Stepwise mutation of a minibinder against an ECF sigma factor

The target was an RNA polymerase sigma-70 factor of the ECF subfamily, from Peptostreptococcus.

Target sequence: MSFDDIYEKYFYRVYRFVNVRVMNHMDSEDIAVKIFEKIYRNLDTYSPEKGSLDVWIFTIARNEITSFFRTKKIQVVSMECISEINDSTSSPENIMETNIKNEKLYNAIGNLNDNERFAVSCKYGAGLTNIEIAELMGISSSNVGVVLFRSMKKLKKELEG

Starting binder sequence: MSELLRKLRRKFYESVERLPEEKVLSREQIEALLRRLRENPEKFSDEEFERLIEHMIDPNVVIGGKKYLPIALERERRRR

Co-folded model of the target and the binder:
């Protein structure tokens, strides 16, 4: 189990997981790179007795995302009177390709609460099992099932119309 | 920025360039699925909906039939 093997196995899953939560591709790249830096620096401390490799990696990922939002929340508060950037500063190319795929999905995901969004990103972004998601969230696997069911129902309703 | 962070960022771009093209739905295919969902939600199974979500989560953007990473599009925009 080398760092390079882990990187190739996980980089796309980690990037998807982050992007579902962050919904900004530049920030998602920065966060993903930081996640893999921490994996690299701490890989020697991982052992199977501590849990599955998937759970270990996505615990690091969750912590980096939490840190990002804590920092961004502070920055947004500092720029509160400037946060009226209400124009579409998105480039035309960005708009042309994300209008169908990302905009509709991201609006729907934005209506989920934090736990719902985390569970969806784990299941459909990272490809984690309900047991692994339960370990990450500190809840039962049956409760993960309930959270996912409600989340998917909300998403389907939003995308219907 | 540390040397490790620069190496990881470069590796990220190189790995994205090696991603297979397969299983990326086009804009038209996603629009067709969304239209079907809106017109006949009762006939859109939970399994079909899960598959739709998995495809829509894919971070790659398809423009003119070619697959792009969003950050590559942002770099192209900055060059203008």

All complexes were modeled, and the binding outcomes drawn from them are predictions rather than measurements.

The first step introduced R9K, F12G and F44Y into the starting binder, the initial template. Binder Arg9 had formed salt bridges with target Glu29 and Asp30, and Phe12 had lain against target Phe11, Tyr15 and Glu29. Backbone hydrogen bonds had joined Phe12 and Phe44 to target Tyr7 and Lys156, respectively. Predicted affinity fell sharply, and no reliable pose emerged. Glycine at position 12 was a plausible cause, since it removes an aromatic ring and destabilizes helices, but it was not tested alone.

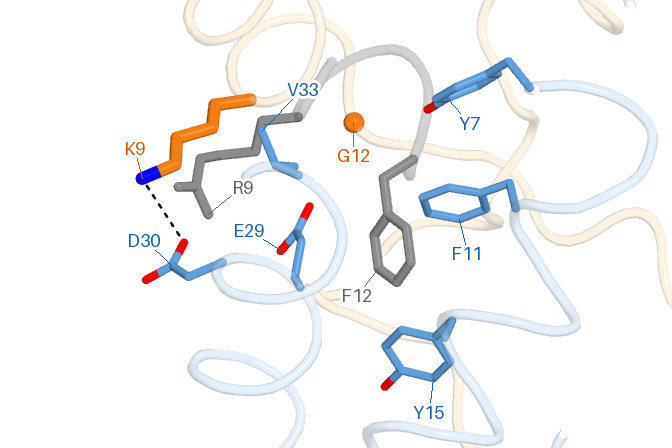
R9K and F12G near target Phe11, Tyr15, Glu29 and Asp30, with old side chains in gray, new ones in orange and target residues in blue. Each close-up shows one of several predicted models, with close polar atoms joined by dashes; the description keeps to bonds found in a majority of the models.

Step 2 combined L8A, L34N and F44H. Binder Leu8 had rested on target Phe3, Phe36 and Glu37, Leu34 had touched target Leu159, and Phe44 had made its backbone bond. The variant ranked far worse and could not be placed with confidence. Trading two leucines for a small and a polar residue probably removed hydrophobic support from two separate patches.

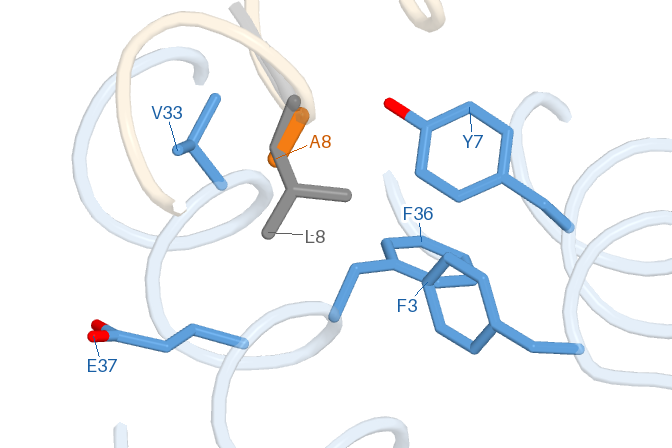
L8A beside target Phe3, Phe36 and Glu37.

In step 3, L34P replaced the leucine against target Leu159, and E74D shortened a residue that only grazed target Asn94. Computed binding went down steeply, leaving the pose uncertain. Proline cannot donate a backbone hydrogen bond and likely disrupted the binder's second helix.

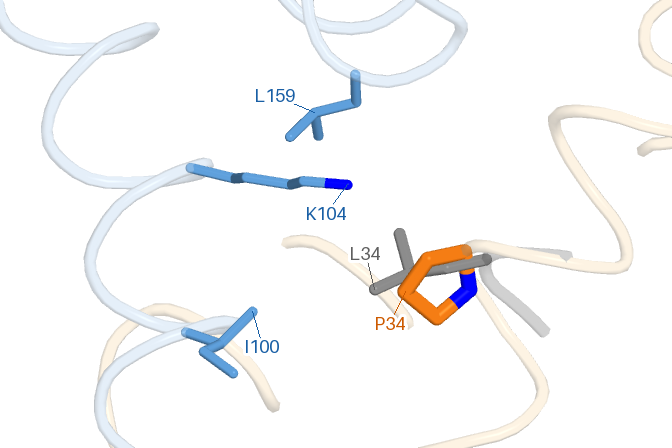
L34P with target Ile100, Lys104 and Leu159.

Step 4 paired R27I, at the edge of contact with target Ile100, with I53R, in the third helix against target Met152. By the model, this design was much less likely to bind. No dependable complex was obtained, possibly because arginine brought a charge into a largely hydrophobic patch.

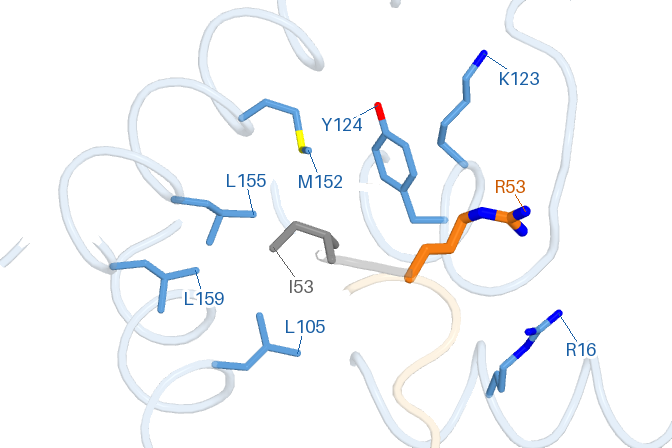
I53R laid onto the template's pose, near target Tyr124, Met152 and Leu155.

Step 5 tested E74D with R77H near the binder's C-terminus, where Glu74 had skimmed target Asn94 and Arg77 had no consistent partner. The ranking was essentially unchanged, and the template was retained. Asp74 brushed target His25 and Met26 while His77 stayed free, suggesting that these positions mattered little and that proline had caused the loss in step 3.

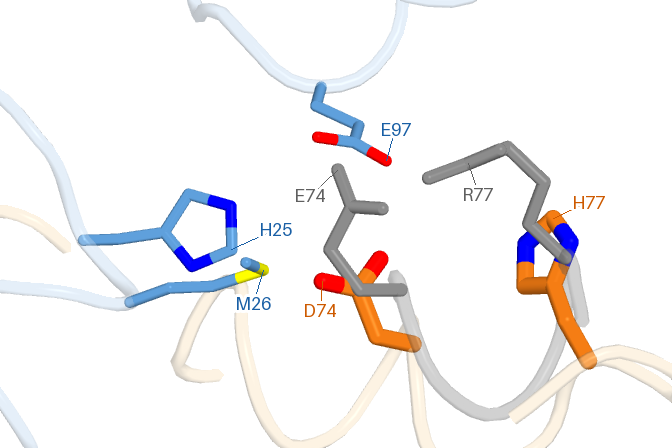
R77H and E74D near target His25, Met26 and Glu97, with the template laid onto the new pose.

Step 6 comprised R9Y, E50M and I71Y. Binder Arg9 had paired with target Glu29 and Asp30, Glu50 had hydrogen-bonded to target Tyr124 and touched Met152, and Ile71 had met target Met26. The variant was predicted to bind worse. Tyr9 hydrogen-bonded to target Asp30 and Tyr71 gained contacts, but the salt bridges at position 9 and the hydrogen bond from binder Tyr13 to target Glu29 disappeared. Met50 touched only target Tyr124. The losses apparently outweighed the gains.

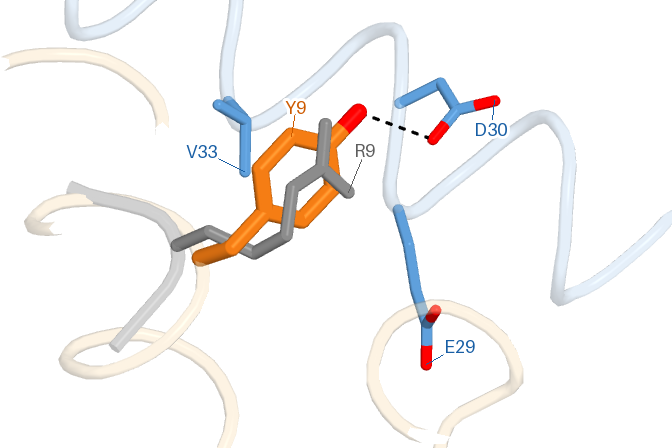
R9Y facing target Glu29, Asp30 and Val33.

Step 7 introduced L5R and V61L, at positions that had touched target Glu37 and Glu97, respectively. Predicted affinity rose, and this design became the template. Binder Arg5 formed a salt bridge with target Glu37 and lay along Val33 and Lys34. Leu61 settled among target Tyr12, Tyr15, Arg16 and Asn19, and binder Asp58 gained a salt bridge to target Arg16. Both charge pairing and fuller packing may have contributed.

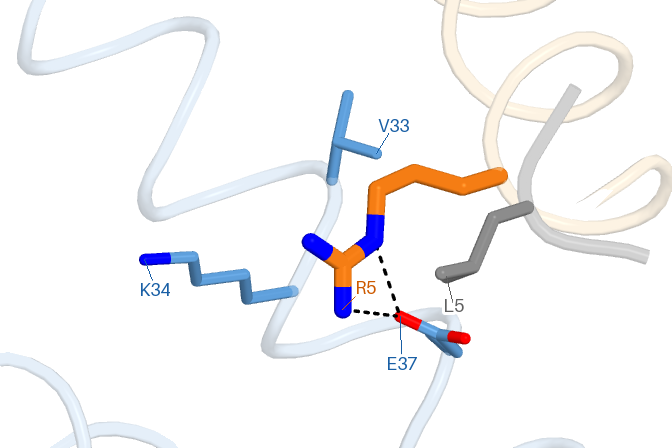
L5R alongside target Val33, Lys34 and Glu37.

In step 8, L61S replaced that new leucine, while P41L altered a loop residue that had touched target Glu160 and shared a backbone hydrogen bond with Lys156. The design ranked worse. The binder shifted, Leu41 leaned on target Lys156, and Ser61 made no lasting contact. Serine was probably too small and polar to fill the leucine's site, although the loop mutation could also have mattered.

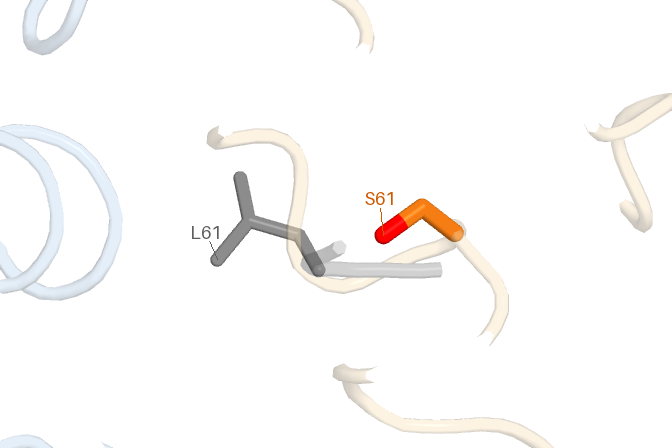
L61S with the template laid onto the new pose and no target residue near enough to draw.

Step 9 brought together L8F, R75F and R78D. Binder Leu8 had contacted target Phe3, Phe36 and Glu37, Arg75 had touched target Met26, and Arg78 had been unengaged. Computed binding went far down. In an altered pose, Phe8 reached toward target Tyr7 and Phe11, Phe75 stayed on target Met26, and Asp78 remained free. Binder Leu4 left target Tyr40 and Arg41, and Arg5 traded its salt bridge with target Glu37 for one with Asp30. Displacement of the first helix may explain the loss, but could not be assigned to one mutation.

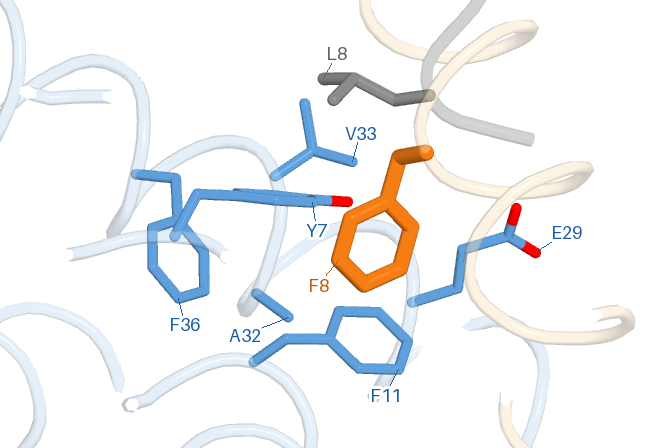
L8F among target Tyr7, Phe11, Val33 and Phe36, with the template laid onto the new pose.

Step 10 applied Y13L, L37M and I71V. Binder Tyr13 had hydrogen-bonded to target Glu29, Leu37 had lain on target Lys156, Leu159 and Glu160, and Ile71 had touched target Glu97 in this template. Predicted affinity fell. Met37 kept the same partners and Val71 met target Met26, but Leu13 lacked the hydroxyl for the hydrogen bond. The pose also moved, separating binder Asp58 from target Arg16, so lost polar interactions were a likely cause.

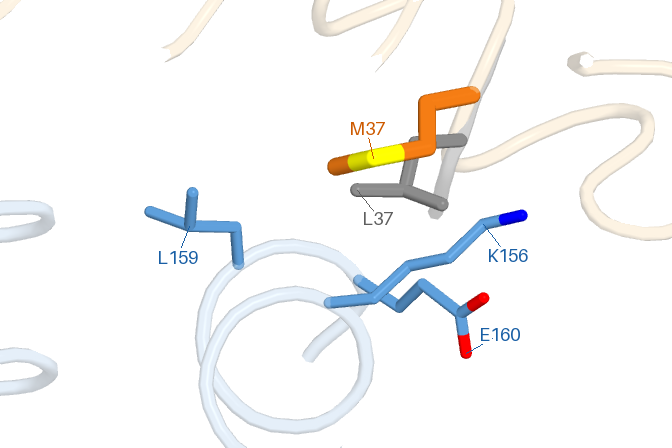
L37M against target Lys156, Leu159 and Glu160.

Step 11 consisted of L8Y, E31D and I53Y. Binder Leu8 had occupied the site at target Phe3 and Phe36, Glu31 had scarcely reached target Lys104, and Ile53 had rested on target Met152. The variant was predicted to bind much worse. Nevertheless, Tyr8 hydrogen-bonded to target Asp4, Asp31 paired with target Lys101, and Tyr53 spread across a patch including target Leu105, Tyr124 and Met152. These contacts did not explain the result, though the bulkier rings may have forced the accompanying change of pose, which cost contacts elsewhere.

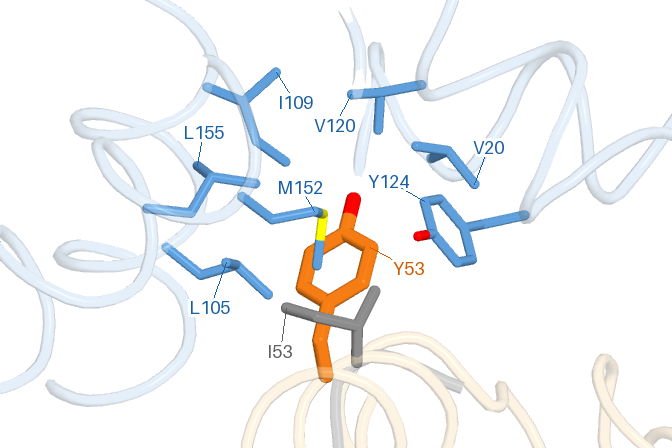
I53Y among target Leu105, Val120, Tyr124, Met152 and Leu155.

Step 12 introduced S15G, P59Y and P70E. In the template, Ser15 had touched target Phe11, and neither proline had held a stable target contact. Computed binding went up markedly, and all three mutations passed into the new template. Gly15 only brushed target Phe11, Tyr59 and Glu70 had no regular partners, and binder Ile57 gained contact with target Arg16. The contacts thus explained little. Removing two prolines may have stabilized the third helix, but their effect was not isolated.

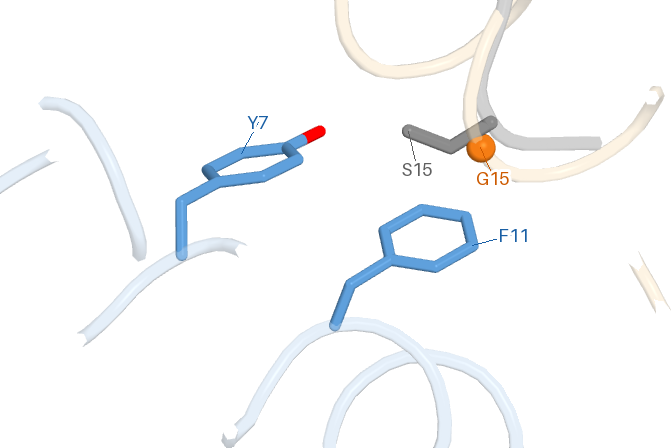
S15G near target Tyr7 and Phe11.

Step 13 combined L8F, again at target Phe3, Phe36 and Glu37, with E50Q, at the hydrogen bond to target Tyr124. Predicted affinity held about level, and neither mutation was kept. Phe8 retained the leucine's partners and added target Tyr40, while Gln50 stayed on target Tyr124 and Met152 without the hydrogen bond. Phenylalanine therefore seemed tolerable here, suggesting that the loss in step 9 depended on the accompanying mutations or the earlier template.

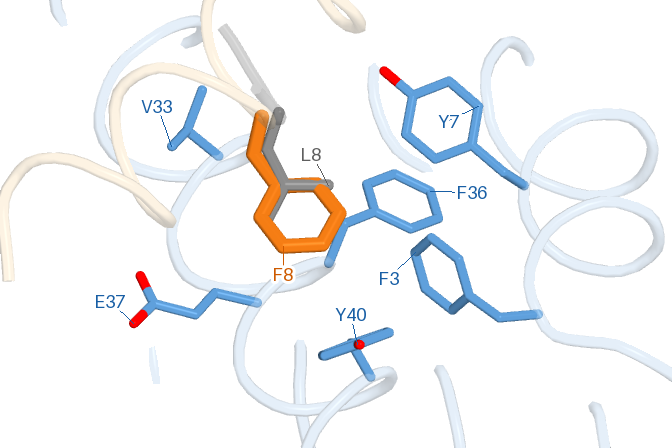
L8F beside target Phe3, Phe36, Glu37 and Tyr40.

Step 14 tested S45D and D58N. Binder Ser45 had lightly touched target Lys156, and Asp58 had made a hydrogen bond to target Tyr12 and a salt bridge to Arg16. The design ranked about the same, so the template stood. Asp45 found no partner, whereas Asn58 hydrogen-bonded to both target Tyr12 and Arg16, which probably compensated for the missing charge.

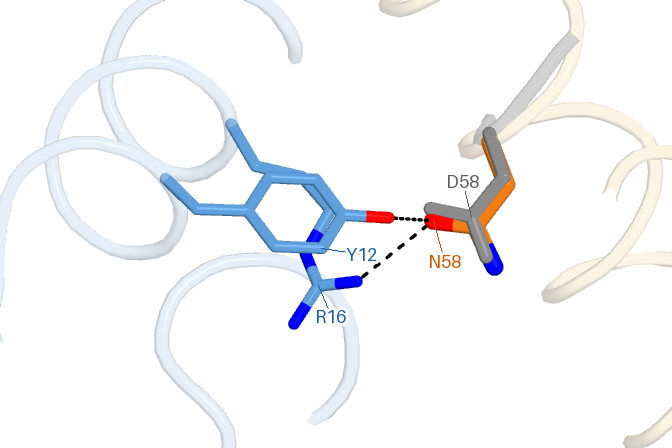
D58N with target Tyr12 and Arg16.

Step 15 comprised L4I, F49V and Y68D. Binder Leu4 had touched target Glu37, Tyr40 and Arg41, and Phe49 had covered target Met152, Leu155, Lys156 and Leu159. Tyr68 had lain on target His25, Met26 and Glu29, hydrogen-bonding to the glutamate. The model made this variant less likely to bind. Ile4 lost target Arg41, Val49 kept only target Lys156, and Asp68 kept only target His25. Reduced packing at any of the three sites could have been responsible.

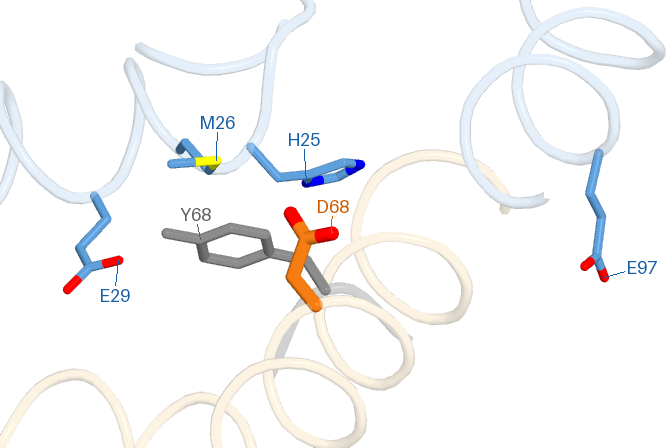
Y68D near target His25, Met26 and Glu29.

The best design overall came from step 12. It carried L5R, S15G, P59Y, V61L and P70E, ranked far better than the starting binder, and had a confidently predicted interface.

Final binder sequence: MSELRRKLRRKFYEGVERLPEEKVLSREQIEALLRRLRENPEKFSDEEFERLIEHMIDYNLVIGGKKYLEIALERERRRR

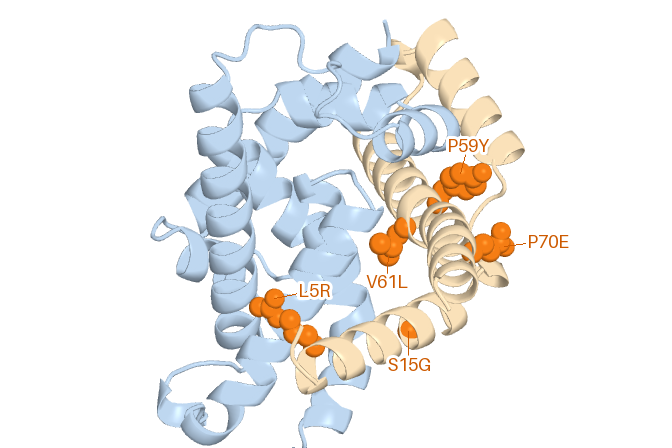
The whole final complex, with the target in pale blue, the binder in pale orange and side chains that differ from the start as orange spheres.

Taken together, the predictions favored hydrophobic side chains on several target patches, bordered by polar partners. In the binder's first helix, Leu4, Leu8 and Phe12 covered the aromatic surface formed by target Phe3, Phe11, Tyr15, Phe36 and Tyr40, while Arg5, Arg9 and Tyr13 met the acidic target residues Glu37 and Glu29. Binder Leu37, Phe49 and Ile53 covered the target helix around Met152 and Leu159. Binder Leu61 filled the site at target Tyr12 and Tyr15, and Tyr68 lay over target His25 and Met26. Position 58 appeared to accept either a charged or a neutral hydrogen-bonding partner for target Tyr12 and Arg16.

The predictions also favored designs without proline at helical positions 34, 59 and 70. They disfavored variants that shrank the hydrophobic anchors, removed Arg9 or Tyr13, or placed arginine or tyrosine at position 53, and added contacts brought no benefit where the pose was displaced. Because every step combined mutations, these preferences for individual positions remained inferences.